A binder to this site on bacterial 8-oxo-dGTP diphosphatase has to satisfy several kinds of chemistry at once. A helix presents aromatic and aliphatic side chains among charged ones, and the strand beside it offers backbone groups that need hydrogen-bond partners if they are to be buried. The binder considered here is a 68-residue miniprotein. All structures and effects described come from computation rather than experiment.

Target sequence: MSADNLPILHVVSGVIQNPEGLYFVALRPPHVPFSGVWEFPGGKIEPGESAYEALVRELQEEVGIQVHAARPLLQFEHTYPARIINMSAWSIDAFEGEPHGAEGQEFDWVNIDKLLTLTFPDANYTLIHHLTSRTHLL

Starting binder sequence: GFKAVGVFKHKDKIIVYVEDLDGVYYNYPKKIKDPEKAYKLTLFLLKKLGVKLAKPVKNLEEFKKLVQ

Computed backbone of the complex, before any changes:
């Protein structure tokens, strides 16, 4: 339950998988909030952008890919003391280009068990648990 | 079936996309740099698919502002 007066920051995240089913994750660079932790690529939705438009922009900037198709995977809120994060997570159905750290950041392709061992910002664990629930039933 | 057509500028290109009834988003596959060509394509898709533009515009001049 969010507090009535906390600002809401709207963000998107992209869940990118390769043909082997590994997930693309990136290490936050130094000099930014939460540096040194892993994340799914994404960022803030800018004024005038839809979530899809922000997703396309952020993944080109951070991962070096051109998204051709995507679908909503999960939307949730996470409350920090000073703000609410409204996270819109998307599954990337089709893209062009080779995913990499397009801003120079370290990246990795990890399986579902590795996701559970990496350190992420607190808001990302809802998404990670969603992904692990789907995978463990297979 | 489709729910909507959207358009936005990305770098030096204009992306026209559609959202289907299942909520999947797809980009129109051709690269478009000319706002007038993008506008004509958008109008064609709106009419052909019977859907609304996600960010309404009344004419070419409003459309150009949206994709500049």
């Amino acid at each position: 339950m969010s507090a009535d007066n906390l600002p809401i920051l709207h963000v998107v995240s992209g869940v990118i998988q390769n043909p082997e089913g590994l997930y693309f994750v990136a290490l936050r660079p130094p000099h930014v909030p939460f540096s040194g932790v892993w994340e799914f690529p994404g960022g803030k939705i800018e004024p005038g952008e839809s979530a899809y438009e922000a997703l396309v922009r952020e993944l080109q900037e951070e991962v070096g890919i051109q998204v051709h198709a995507a679908r909503p995977l999960l939307q949730f809120e996470h409350t920090y003391p000073a703000r609410i994060i409204n996270m819109s997570a998307w599954s990337i159905d089709a893209f062009e280009g080779e995913p990499h750290g397009a801003e120079g950041q370290e990246f990795d392709w990890v399986n579902i068990d590795k996701l559970l061992t990496l350190t992420f910002p607190d808001a990302n664990y809802t998404l990670i648990h969603h992904l692990t629930s789907r995978t463990h039933l297979l | 079936g489709f729910k909507a057509v959207g358009v936005f500028k990305h770098k030096d290109k204009i992306i026209v996309y559609v959202e289907d009834l299942d909520g999947v988003y797809y980009n129109y596959p051709k690269k478009i740099k000319d706002p007038e060509k993008a506008y004509k394509l958008t109008l064609f898709l709106l009419k052909k698919l019977g859907v609304k533009l996600a960010k309404p515009v009344k004419n070419l001049e409003e459309f150009k502002k949206l994709v500049q």

In the starting model, the binder's third strand pairs with the target's, through backbone hydrogen bonds from binder Y25 to target A70 and from binder N27 to target H68. Binder F8, H10 and Y17, on the first two strands, face the target helix, while K55 reaches from a loop to target G48 and E53. Each variant is compared with the parent sequence, meaning the best design up to that point, and all mutations are in the binder.

The variant carrying F8Y and G23A is much less likely to bind, by the model, and has no reliable docked structure. In the parent, F8 rests against target E53 and V56, while G23, on the third strand, only grazes target A70, R71 and P72. A buried hydroxyl or an added methyl could be unwelcome, but the two effects cannot be separated.

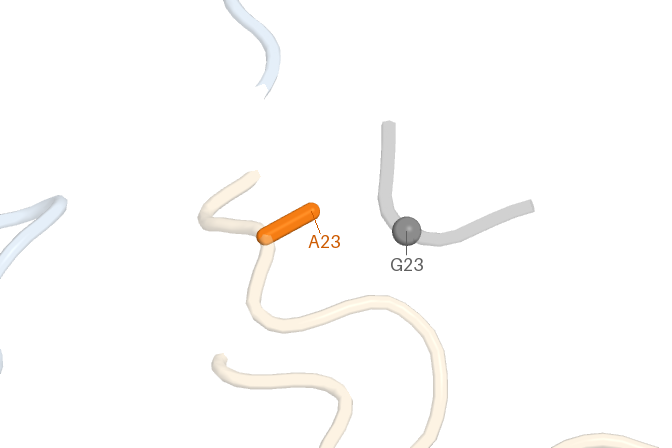
G23A with the variant laid onto the parent's pose and no target residue near enough to draw; close-ups show old side chains in gray, new ones in orange and target residues in blue. The close-ups each come from a single predicted structure, whose polar contacts are dashed; the text goes by what most predictions agree on, which may be fewer bonds.

With Y17M, Y25P and K55L, predicted binding is sharply reduced, and the model cannot place the binder with confidence. Methionine lacks the hydroxyl that Y17 offers to target E53, and leucine cannot replace the K55 salt bridge to the same glutamate. Proline removes both the ring lying against target Y52 and W90 and a backbone NH in the paired strand. Any of these could contribute.

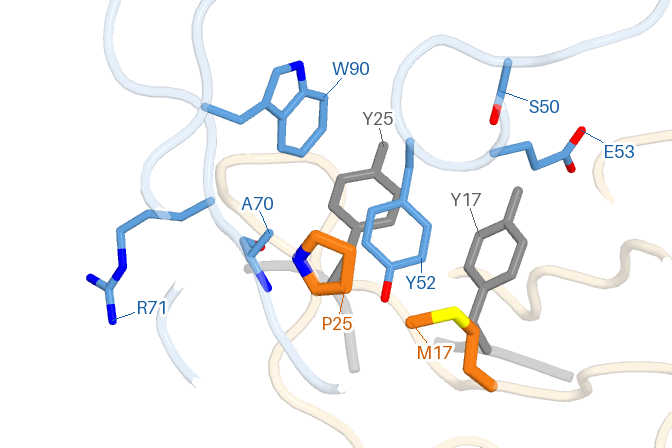
Y25P and Y17M, overlaid on the parent's pose, with target Y52, E53, A70 and W90.

For H10F, K11F and V24A together, the predicted effect is strongly negative, leaving the binding mode uncertain. In the parent, H10 lies against target R57 and Q60, the loop residue K11 brushes Q60, and V24 meets target R71. Two phenylalanines may suit this polar patch poorly, and alanine offers the arginine less surface.

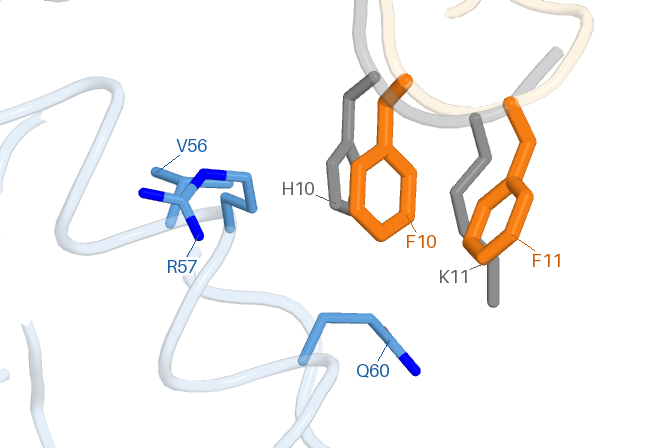
H10F and K11F, overlaid on the parent's pose, with target V56, R57 and Q60.

Combining K11R, I15L and Y26M makes predicted affinity fall steeply, and no dependable complex emerges. Binder K11 and I15, the latter on the second strand, make only marginal contact with target Q60 and V56, respectively, whereas Y26 covers target A69. Losing that ring or disturbing the binder's sheet could matter, but the contacts do not settle the cause.

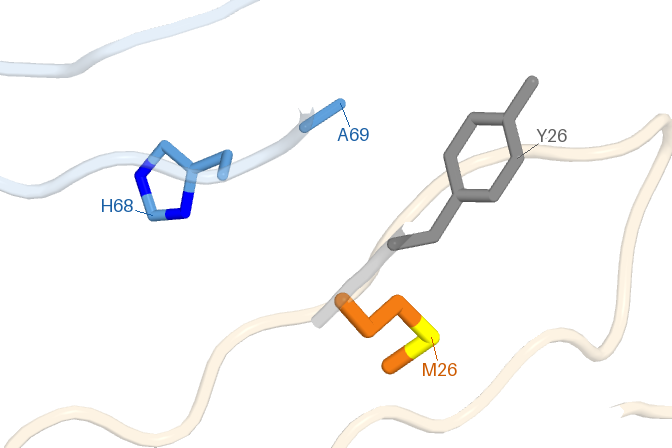
Y26M, overlaid on the parent's pose, with target H68 and A69.

The variant with F8L, H10F and K55L is predicted to bind far more weakly, again without a well-defined position on the target. It alters the ring over target V56, the polar side chain beside target R57 and Q60, and the charge paired with target E53. Greater hydrophobicity alone does not appear to serve this helix.

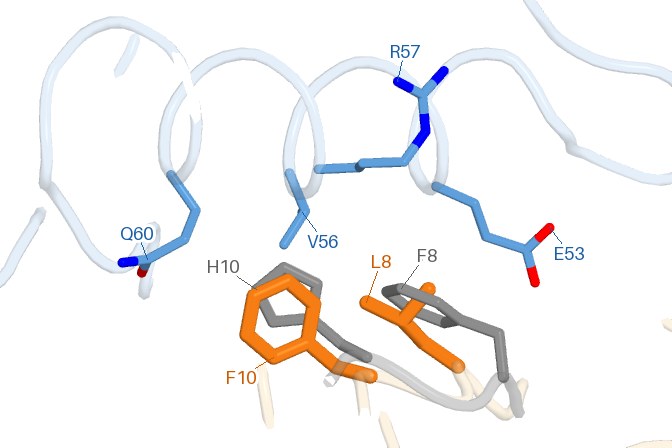
H10F and F8L with target E53, V56, R57 and Q60.

With V24T and K55R, predicted binding is improved, and this variant becomes the parent sequence. T24 lies against target R71 as valine did, and R55 keeps both the salt bridge to target E53 and the hydrogen bond to the backbone of target G48. Binder N27 loses its packing against target H68. Guanidinium may bridge the two acceptors more comfortably, and threonine may suit a polar neighbor, but neither mutation can be credited alone.

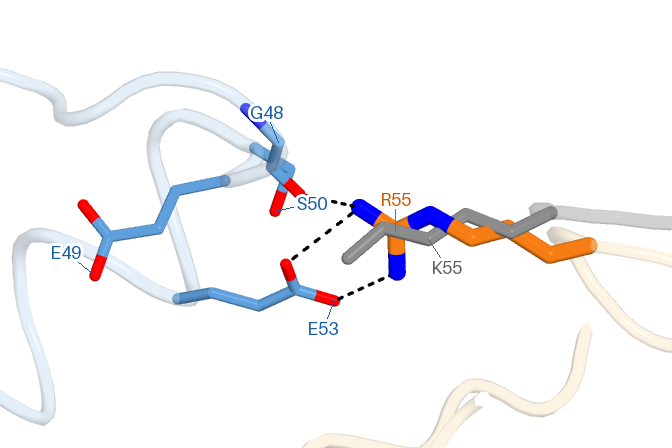
K55R with target G48, E49, S50 and E53.

N27H makes the binder much less likely to bind, by the model. Histidine preserves the hydrogen bonds to target Y52 and to the backbone of target V67 and H68, and adds packing against the latter two. Binder F8 and H10 also gain contact with target Y52 and V56, respectively. However, binder Y17 loses both its hydrogen bond and its packing with target E53. The larger ring may shift the binder enough to trade a valuable interaction for less useful ones.

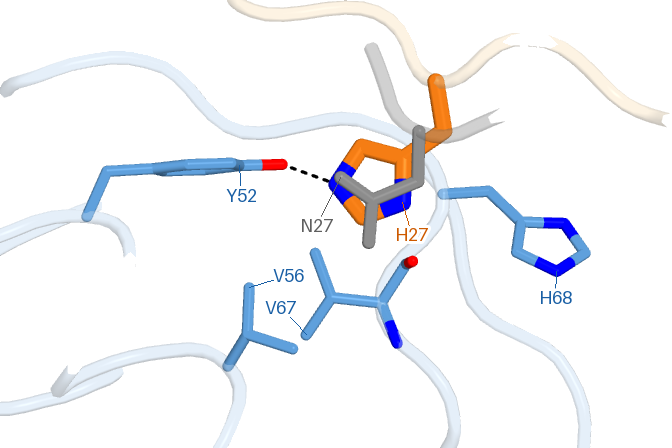
N27H with target Y52, V56, V67 and H68.

After F8M and N27S, predicted binding is essentially unchanged, and the parent is retained. Methionine covers target E53 and V56 as phenylalanine did. Serine keeps the hydrogen bond to target Y52 and the backbone pairing with target H68, but gives up packing against Y52 and the bond to target V67, while binder P29 gains a backbone hydrogen bond to target Q66. Both substitutions seem tolerable, although one could be compensating for the other.

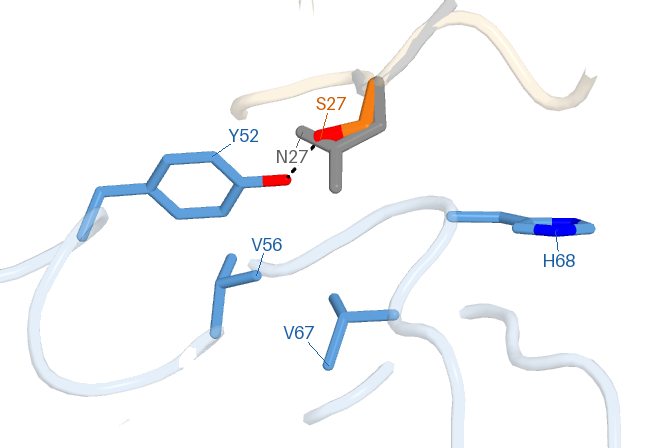
N27S with target Y52, V56, V67 and H68.

For Y17W, predicted affinity falls markedly. Tryptophan still lies against target Y52, but neither touches target E53 nor hydrogen-bonds to it. The same interactions disappear with N27H, which suggests that a phenol directed at this carboxylate supplies something aromatic bulk cannot.

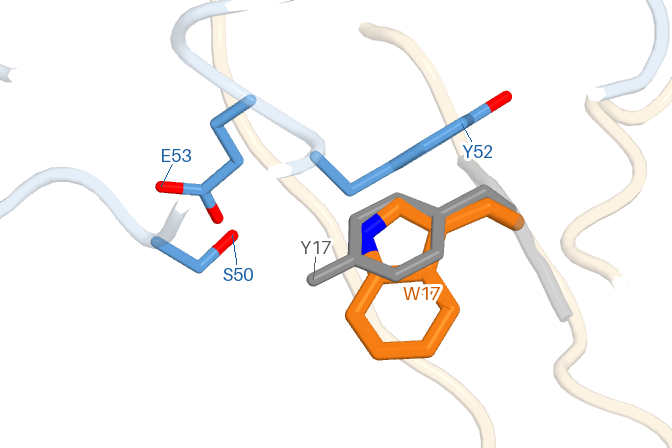
Y17W with target S50, Y52 and E53.

The Y25G variant is predicted to bind more weakly. Its backbone hydrogen bond to target A70 survives, and binder N27 regains contact with target H68, but position 25 no longer covers target Y52 and W90. The loss probably reflects that missing aromatic packing, perhaps together with the flexibility glycine brings to a strand.

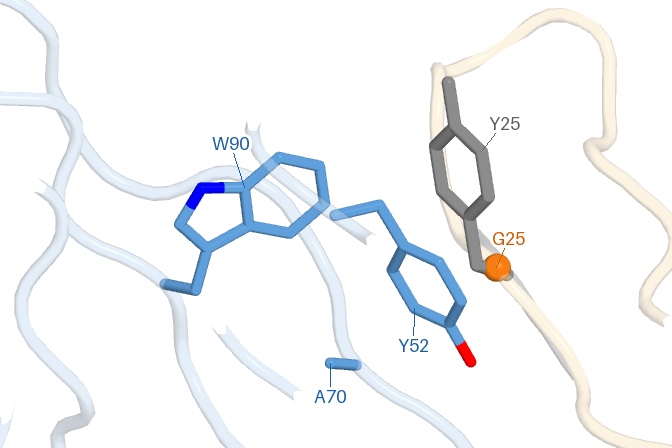
Y25G with target Y52, A70 and W90.

G23V, Y25I and R55N together have a large negative predicted effect, and the model finds no convincing docking. Valine adds bulk where glycine sat near target A70, R71 and P72, isoleucine replaces the ring against target Y52 and W90, and asparagine cannot form a salt bridge with target E53. Their separate contributions are unknown.

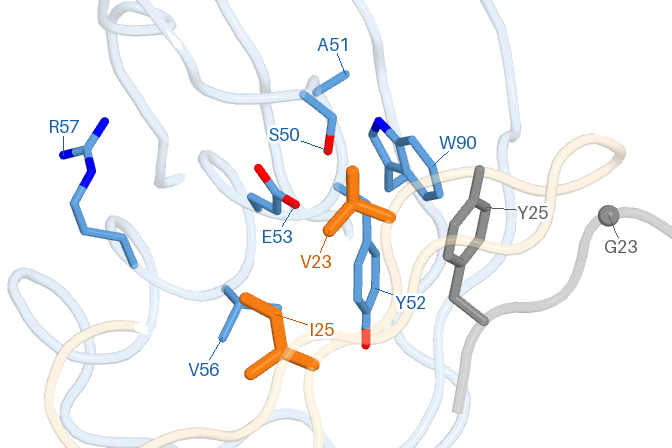
Y25I and G23V, overlaid on the parent's pose, with target residues including Y52, E53, V56 and W90.

With N27P, predicted binding is greatly reduced and the binder's placement becomes uncertain. Proline has no backbone NH for pairing with target H68 and no polar side chain for target Y52 or V67, and it fits poorly in a strand. Since serine is accommodated here alongside F8M, disruption of the backbone pairing is a plausible cause.

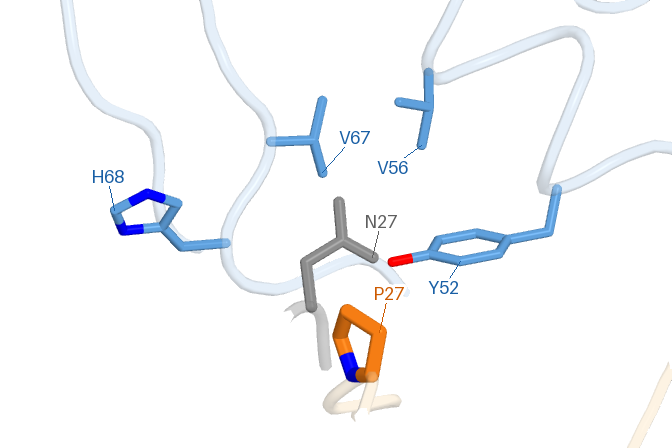
N27P with target Y52, V56, V67 and H68.

The V18A variant is more likely to bind, by the model, and becomes the parent sequence. Neither valine nor alanine at this second-strand position makes lasting contact with the target, so the contacts do not explain the gain. An indirect effect on the sheet carrying binder Y17 is possible.

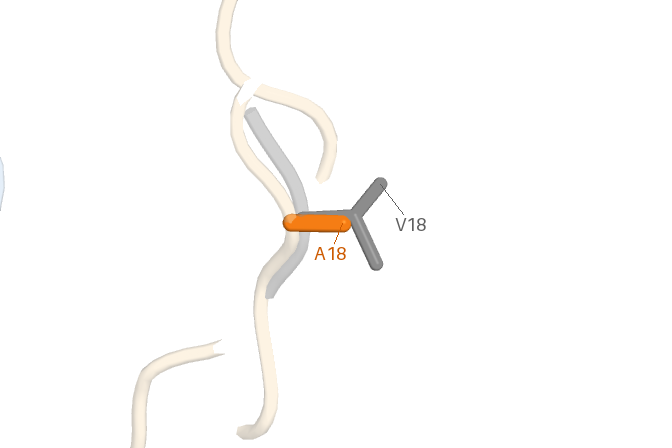
V18A, with no target residue near enough to draw.

When V7E and F8Y are introduced, predicted affinity falls a long way, and no trustworthy complex is obtained. Binder V7 only skims target E53, so glutamate could bring like charges together, while tyrosine adds a hydroxyl to the ring over target E53 and V56. Both variants containing F8Y fare badly in the model, but neither isolates it.

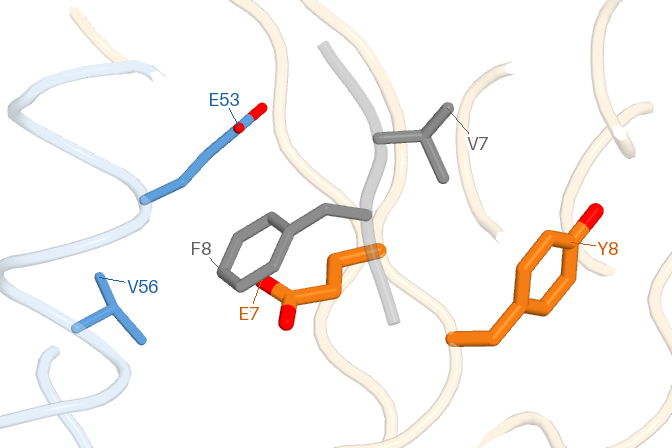
F8Y and V7E, overlaid on the parent's pose, with target E53 and V56.

For R55L alone, the predicted effect is negative. Leucine makes no persistent contact with the target, forfeiting the salt bridge to target E53 and the hydrogen bond to target G48. This supports a role for the positive charge. The decline is milder than in the variants containing K55L, suggesting that their other mutations also matter, although their parent differs.

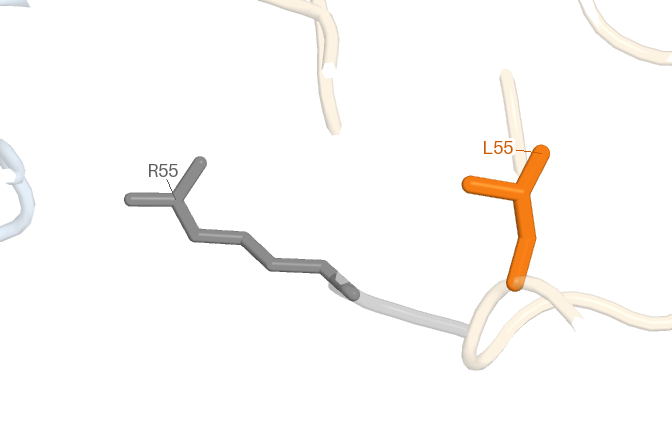
R55L, with the parent laid onto the variant's pose and no target residue near enough to draw.

With A4S, T42V and L46V, the binder is predicted to bind more tightly, and all three are carried forward. Position 4 lies in the first strand and positions 42 and 46 in the first helix, and none has sustained target contact before or after. Binder N27 gains packing against target V67, which may reflect a small adjustment of the fold, but no single mutation can be credited.

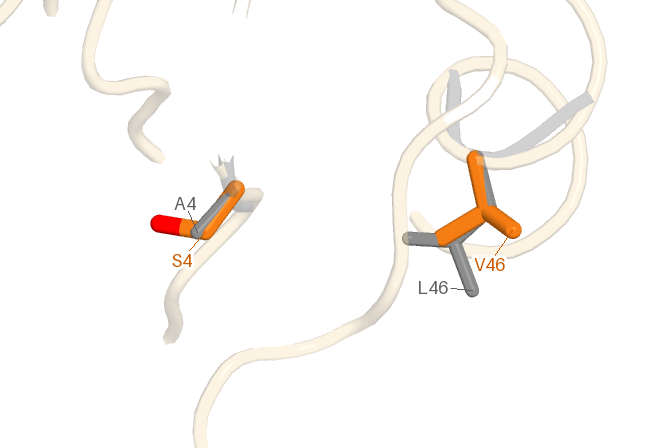
A4S and L46V, with no target residue near enough to draw.

This variant is the best overall. It combines A4S, V18A, V24T, T42V, L46V and K55R, has a confidently modelled interface, and is predicted to bind far more tightly than the starting design.

Final binder sequence: GFKSVGVFKHKDKIIVYAEDLDGTYYNYPKKIKDPEKAYKLVLFLVKKLGVKLARPVKNLEEFKKLVQ

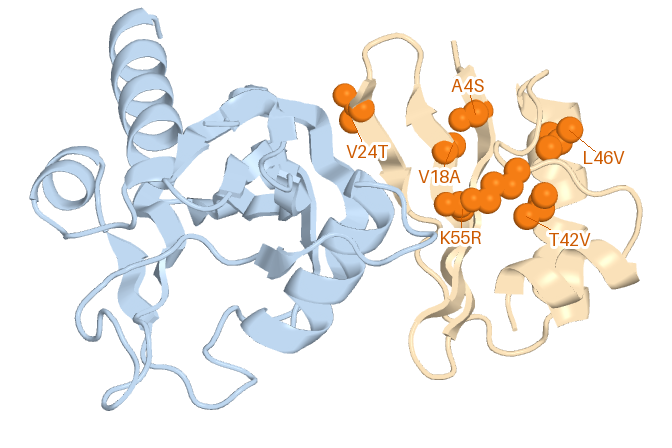
The final complex, with the target in pale blue, the binder in pale orange and the side chains that differ from the start as orange spheres.

The predictions favor a binder that pairs a strand with target H68 and A70 while engaging target Y52 and E53 through side chains. On that strand, they favor an aromatic ring at binder position 25 against target Y52 and W90, and a compact hydrogen-bonding residue at 27, namely asparagine or possibly serine. Target E53 is best served by tyrosine at binder position 17 and a positive charge at 55, with arginine in the best design. Binder position 8 suits a nonpolar side chain over target V56, phenylalanine or perhaps methionine. The best design also keeps H10 against target R57, Q60 and E61, T24 against target R71, Y26 against target A69, and G23, although none of these is tested alone.

The model disfavors proline in the paired strand, histidine at 27, tryptophan at 17, removal of the ring at 25 and loss of the charge at 55. Its gains come from preserving the central interactions while making conservative substitutions at the interface and small changes away from it.